The target is the tRNA-splicing endonuclease subunit Sen15 domain-containing protein from Kazachstania.

Target sequence: MSVDRDSIEWLVQTNLLHFQKWKNVEVQDRSLSWKDRKIKLLKGSPPQSSSEDNLDENGTIEEYILPVSLSQYNEQYLTLECLDEVYKQLCDPFTERLLLAIVNDDGTIVFYYIYKGIHGPGKV

Starting minibinder sequence: QKLSRKERFYLKTLYNLLLRFRKQRERKNKSLSKYRIEAVFPDRKMIIPVDIDNAEEAIEAIKKELQ

Structure prediction before any mutation:
Amino acid sequence: MSVDRDSIEWLVQTNLLHFQKWKNVEVQDRSLSWKDRKIKLLKGSPPQSSSEDNLDENGTIEEYILPVSLSQYNEQYLTLECLDEVYKQLCDPFTERLLLAIVNDDGTIVFYYIYKGIHGPGKV
Amino acid sequence: QKLSRKERFYLKTLYNLLLRFRKQRERKNKSLSKYRIEAVFPDRKMIIPVDIDNAEEAIEAIKKELQ
Repeated sequence: MSVDRDSIEWLVQTNLLHFQKWKNVEVQDRSLSWKDRKIKLLKGSPPQSSSEDNLDENGTIEEYILPVSLSQYNEQYLTLECLDEVYKQLCDPFTERLLLAIVNDDGTIVFYYIYKGIHGPGKV
Repeated sequence: QKLSRKERFYLKTLYNLLLRFRKQRERKNKSLSKYRIEAVFPDRKMIIPVDIDNAEEAIEAIKKELQ
């Protein structure tokens, strides 16, 4: 079992699969050493409004997820430099966004897309 | 209209992220990539992506909502 049941990765994985209805959410083996801790991403497929994603296994969109605990968030662990390294070392080339998941002490998880680059004012 | 506990956590967390990233830009880490942040799963009208380099209006709007 690659995910500890007490880990924030497990909490985010479980929430995405069971509450948010994501598919195939898996903790990735690759890690980044950051401020004496390891960063690991999850990777999975968000639910799409289109039934084509449910019927067409060939076009499944995959997104990276960065889980962060509230204590890590409060320690200012998550910086722009951290995001640069995550994109550089842990994501496929041309990855345009990742899902930031911040886990509160009460188990609440809030999600943000972090978009990288000059994905344009005046464009989608 | 009163913010739920989850909505308040969403906005407060986004507010703090934007402040931190703005402060980091002021320290001139010039090789850093540009970023935009979008809250996901909001029940409210705060769903537009925010350019961290032009976040002042979003920060003020969020602060107003948190009052």

Every structure and binding outcome here is a computed prediction, and none has been measured.

Does the binder bind the target better with R20I+Q24N+R25Y?

Prediction: No, far worse than the starting design, which remains the running best. All three swaps lie in the binder's first helix. Ile20 cannot make arginine's hydrogen bond to the backbone of target Tyr73, and the shorter Asn24 loses the bond to the backbone of target Leu80. Binder position 25 has little contact either way. The lost bonds plausibly matter, but no single swap can be blamed.

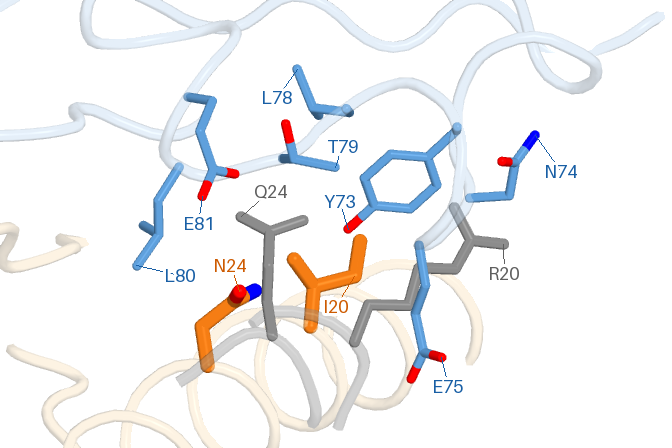
R20I and Q24N near target Tyr73, Thr79 and Leu80, with old side chains in gray, new ones in orange and target residues in blue. Here and below, any dashes link polar atoms that lie close in one sampled model; the text follows the consensus of the predictions, so the two can differ.

Does F21V do anything to binding at all?

Prediction: Yes, it weakens it greatly. From the first helix, binder Phe21 rests against target Leu78, Thr79, Leu80 and Leu83, whereas valine reaches only Leu80. Both side chains are hydrophobic, so the likely problem is size: valine leaves much of this greasy patch uncovered.

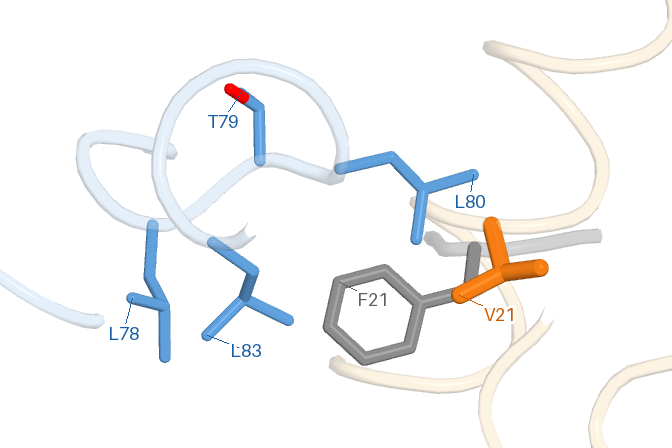
F21V beside target Leu78, Thr79, Leu80 and Leu83.

Does F9V strengthen or weaken the complex with the target?

Prediction: It does neither, and the swap is not kept. Binder Phe9, early in the first helix, lies against target Leu70, Asn104 and Val110, while valine only grazes the surface. The same substitution that is so costly at position 21 passes here, which suggests that this ring contributes much less.

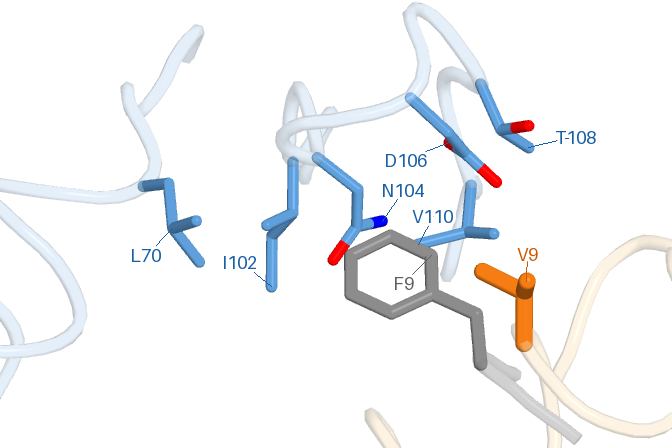
F9V with target Leu70, Asn104 and Val110.

Is the target bound better with I52A?

Prediction: No, far worse. Ile52 sits in a binder loop and touches target Leu80, while alanine makes no lasting contact. Binder Ser33 also loses its backbone hydrogen bond to target Asp84. The Ile52 contact disappears harmlessly in the F9V mutant, so its loss alone is a poor explanation. Isoleucine may also brace this part of the binder.

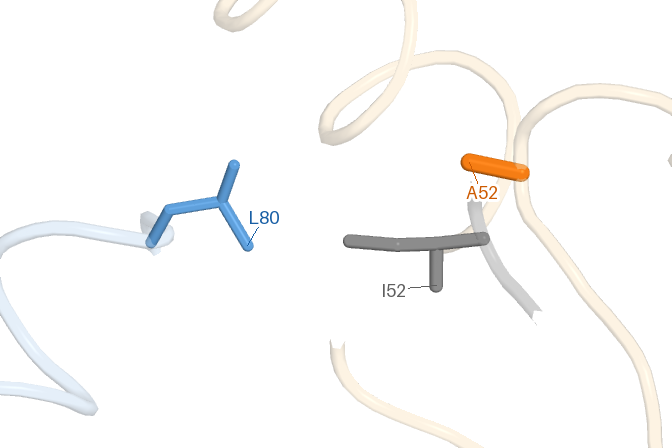
I52A and target Leu80.

Does F9N+T13W+E38M have any effect on binding?

Prediction: Yes, it weakens it. In the binder's helix, Asn9 gives up the ring's contacts, while Trp13 spreads onto target Leu70 and Val110. In the binder's first strand, Met38 keeps the backbone pairing with target Tyr113 but lacks glutamate's hydrogen bond to target Tyr115. That missing bond or crowding by tryptophan could be responsible, though the swaps are not separated.

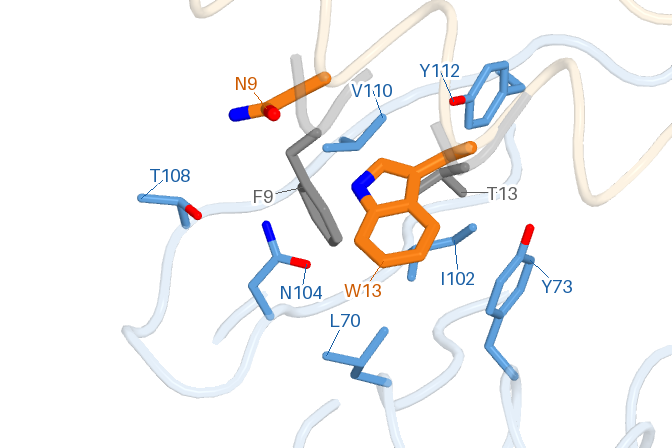
T13W and F9N among target Leu70, Tyr73, Val110 and Tyr112.

Does F21M+Q24M+R25E strengthen or weaken the complex?

Prediction: It weakens it greatly. The mutant cannot be placed reliably on the target, so its new contacts are unknown. The swaps remove the binder's Phe21 ring from the patch around target Leu80, along with the Gln24 amide that bonds to that leucine's backbone, and they reverse the charge at binder position 25. Losing the ring is a reasonable suspect given F21V, but the other changes may contribute.

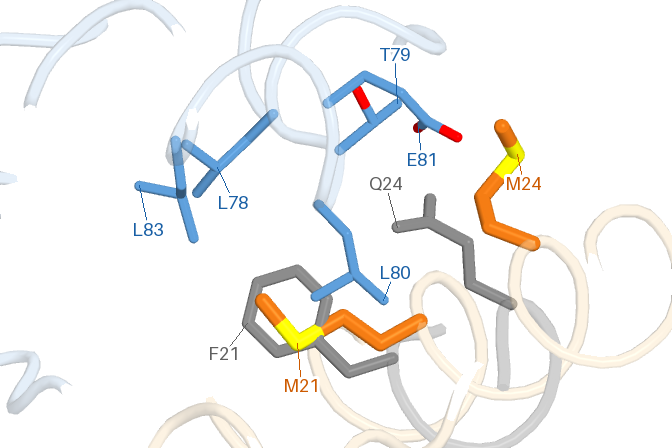
F21M and Q24M with target Leu78, Thr79, Leu80 and Leu83.

Does the binder hold the target better with L14P?

Prediction: No, far worse. Binder Leu14 sits against target Tyr112 and hydrogen-bonds to it through the backbone. With proline, no trustworthy bound arrangement emerges. Proline lacks the amide hydrogen that a helix needs, so it probably distorts the first helix, which carries many of the contacting side chains.

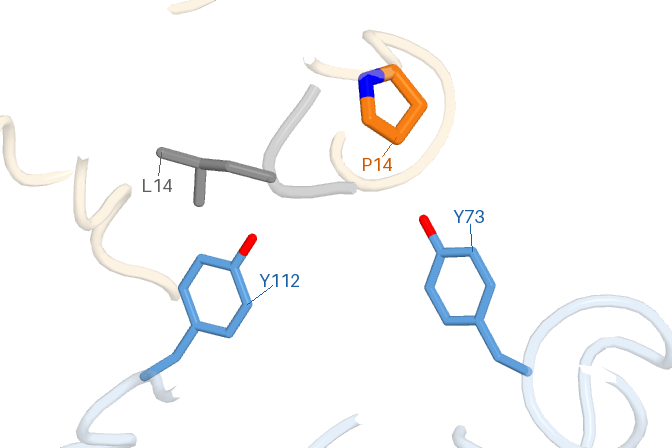
L14P, laid onto the earlier design's pose, beside target Tyr73 and Tyr112.

Does T13L change binding at all?

Prediction: Not really, it's neutral, and the running best keeps threonine. At this helix position, leucine preserves both the backbone hydrogen bond and the packing with target Tyr73, and trades contact with target Tyr112 for Ile102. It looks like an even exchange on a largely hydrophobic surface.

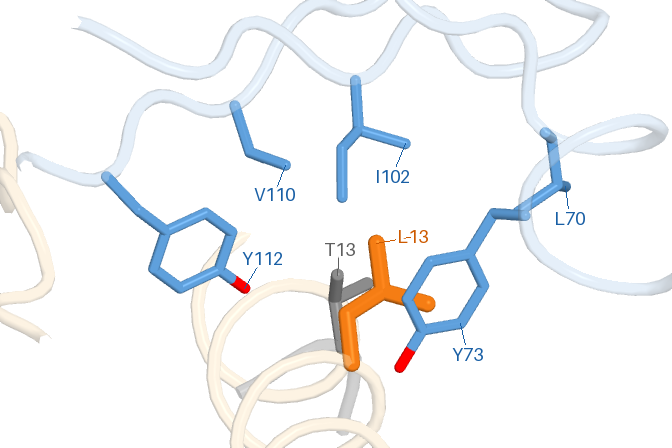
T13L among target Tyr73, Ile102 and Tyr112.

Does I37V make the complex stronger or weaker?

Prediction: Neither, so it is set aside. In the binder's strand, valine meets target Tyr112 and Ile114 just as isoleucine does. Both residues branch close to the backbone and suit a strand, which may be why removing one carbon matters so little.

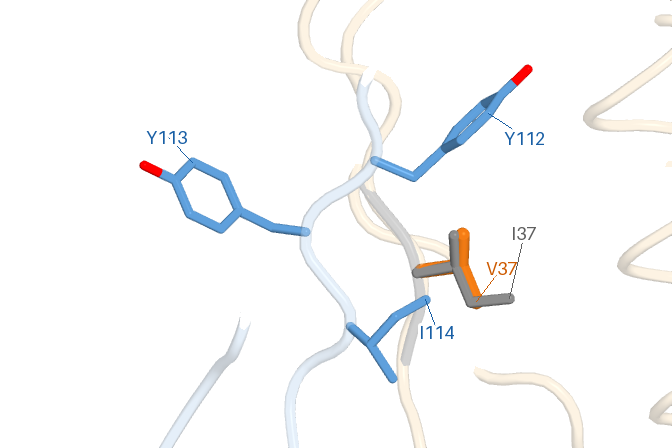
I37V beside target Tyr112, Tyr113 and Ile114.

Does the binder bind better with F41W?

Prediction: No, about the same. Neither phenylalanine nor tryptophan at this position in the binder's strand makes consistent contact with the target. The larger ring apparently finds nothing to engage, and it is not carried forward.

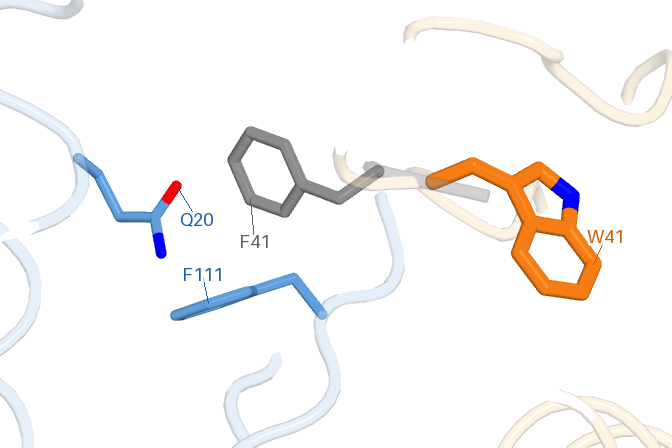
F41W with target Gln20 and Phe111.

Does F9W do anything to binding?

Prediction: Not really, it's neutral, and Phe9 stays in the binder. Tryptophan still covers target Asn104 and Val110, leaving Leu70 and reaching Thr108 and Ile109 instead. Since valine is also tolerated, side-chain size seems to matter little at this spot on the helix.

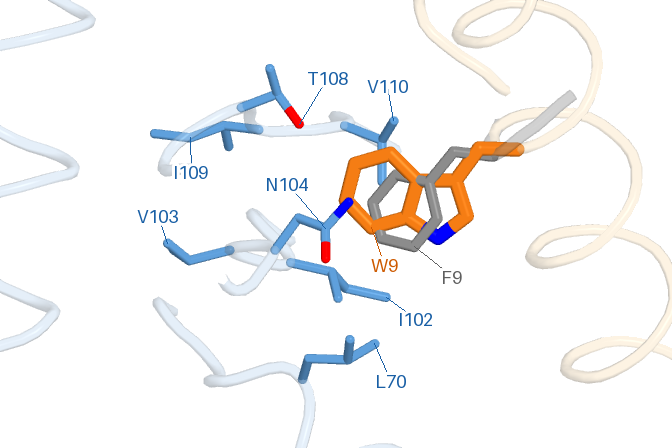
F9W near target Leu70, Asn104, Thr108, Ile109 and Val110.

Does F9Y+R36E+I37L strengthen or weaken the complex with the target?

Prediction: It weakens it. Binder Tyr9 gains a hydrogen bond to target Asn104, but the strand loses contacts. Binder Glu36 keeps only the backbone pairing with target Tyr115, without arginine's packing on that ring or its bond to the backbone of target His119. Binder Leu37 touches target Ile114 but no longer Tyr112. Because position 9 tolerates other rings, the strand swaps are the likelier cause, although neither is tested alone.

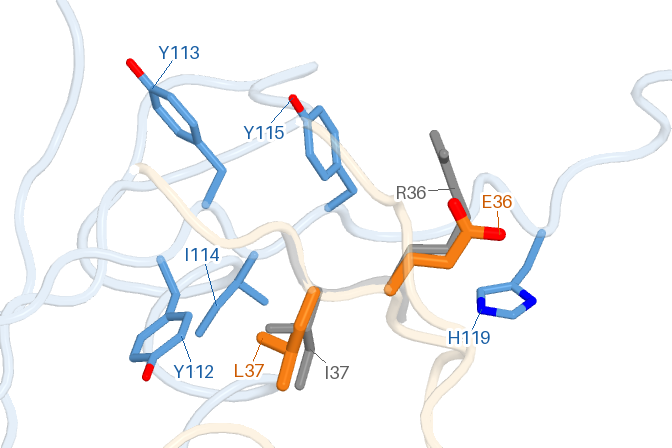
R36E and I37L along target Tyr112, Ile114, Tyr115 and His119.

Is binding better with F9M+Y10R+Y35F?

Prediction: No, worse. In the binder's helix, Met9 only skims the target, and Arg10 loses tyrosine's packing on target Phe111 and Tyr112, as well as its hydrogen bond to the Phe111 backbone. In the binder's strand, Phe35 retains the hydrophobic contacts but has no hydroxyl to bond with target Asp84. The missing polar links offer a plausible explanation, with each swap's share unknown.

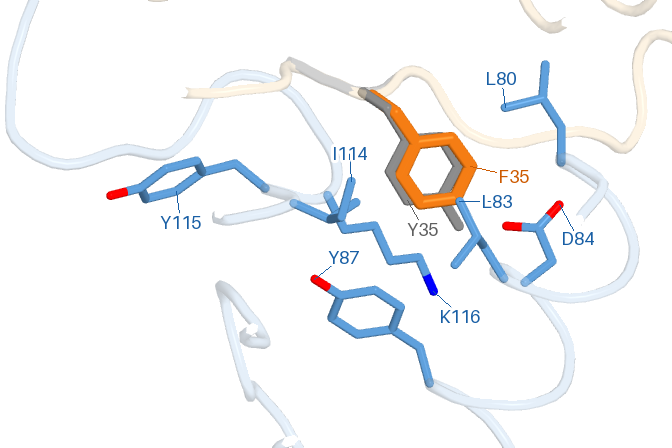
Y35F among target Leu80, Leu83, Asp84, Tyr87 and Ile114.

Does Y10K affect binding at all?

Prediction: Yes, it strengthens it, and this mutant becomes the running best. Binder Lys10 no longer packs against target Phe111, but it still bonds to that residue's backbone and lies along target Val110 and Tyr112. Lysine's flexible carbon chain and charged tip may suit a hydrophobic surface bordered by a backbone carbonyl. Nearby, binder Lys6 gains contact with target Val110, and binder Thr13 with target Ile102. Other contacts are lost, including the backbone bond from binder Val40 to target Phe111, so the contacts only partly explain the gain.

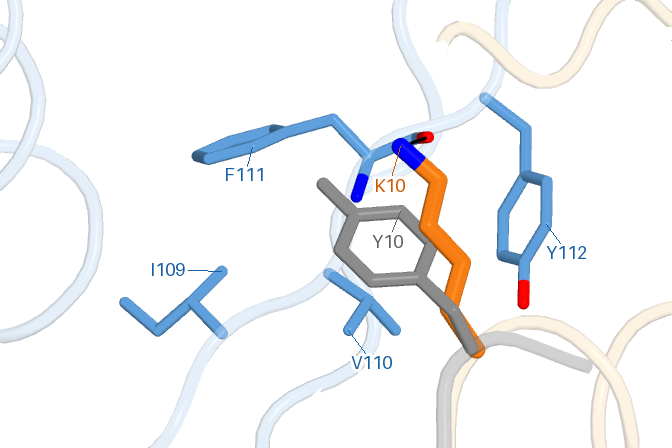
Y10K beside target Val110, Phe111 and Tyr112.

Does adding R25W strengthen or weaken the complex?

Prediction: It does neither, so the running best still carries only Y10K. There, Arg25 in the binder's helix leans on target Leu80, which tryptophan merely brushes. A salt bridge appears between binder Lys28 and target Glu81, but brings no net benefit in this mutant.

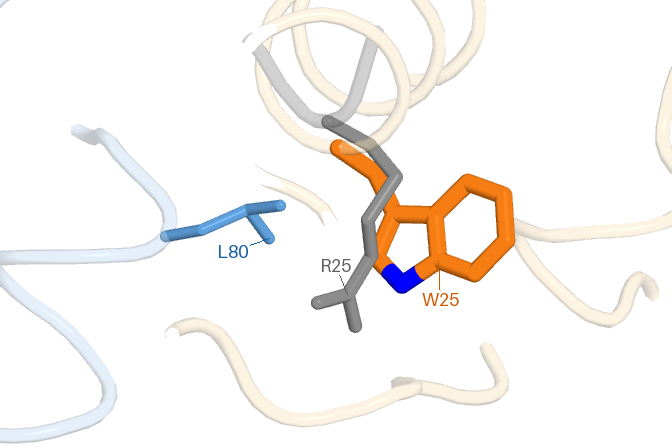
R25W and target Leu80.

Does the binder bind the target better with T13L+Q24E+L32V?

Prediction: Yes, better, and all three swaps join the running best. Binder Leu13 keeps target Tyr73 and Ile102 and exchanges Tyr112 for Leu70. Binder Glu24 preserves the hydrogen bond to the backbone of target Leu80 and adds one to that of Glu81. Its carboxylate may suit the backbone amides at the start of this target helix, despite the nearby negative charge of Glu81. In the binder's loop, Val32 touches target Leu80 and Glu81 as leucine does.

Elsewhere, binder Lys6 bonds to the backbone of target Ile109, and binder Lys28 forms a salt bridge with target Glu81. T13L alone is neutral in the starting design, but no swap is isolated alongside Lys10, so the credit belongs to the combination.

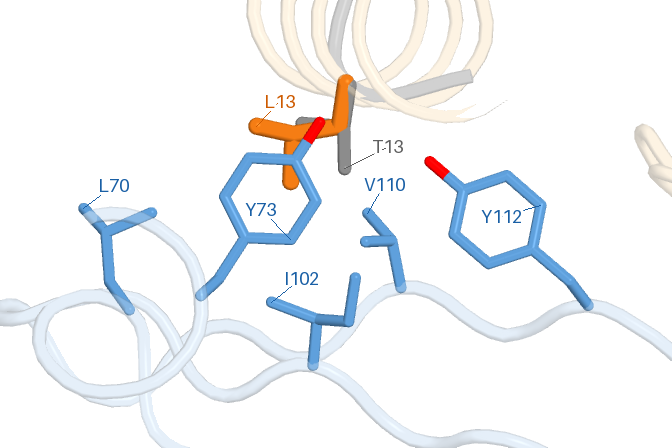
T13L among target Leu70, Tyr73, Ile102 and Tyr112.

The best design overall carries Y10K+T13L+Q24E+L32V. It is predicted to bind far better than the starting design, with a confidently modelled interface.

Final sequence: QKLSRKERFKLKLLYNLLLRFRKERERKNKSVSKYRIEAVFPDRKMIIPVDIDNAEEAIEAIKKELQ

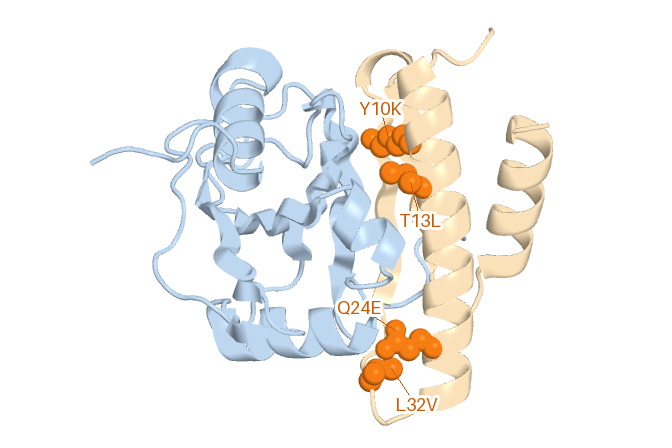
The whole final complex, with the target in pale blue, the binder in pale orange and the side chains from Y10K+T13L+Q24E+L32V as orange spheres.

For this target, the predictions favor a binder that covers hydrophobic surface with a helix and pairs a strand with the target's backbone at Tyr113 and Tyr115. The patch around target Leu80 and Leu83 appears to want large rings, supplied by binder Phe21 and Tyr35, whose hydroxyl also reaches target Asp84. Along the binder's helix, lysine is favored over tyrosine at position 10, while Leu13, Leu14 and Leu17 cover the area around target Tyr73 and Tyr112. The best design also has side chains long enough to hydrogen-bond to the target's backbone, at Arg20 and Glu24. Its strand keeps Arg36 and Glu38 against target Tyr115, with a branched hydrophobic residue between them, where isoleucine and valine fare alike.

The predictions argue most clearly against shrinking binder Phe21 or Ile52 and against putting proline in the contacting helix. Combinations that strip side-chain hydrogen bonds from binder positions 10, 20, 24, 35, 36 or 38 also fare worse, although their individual costs are unresolved. Extra bulk at binder positions 9, 25 and 41 is tolerated but brings no predicted gain.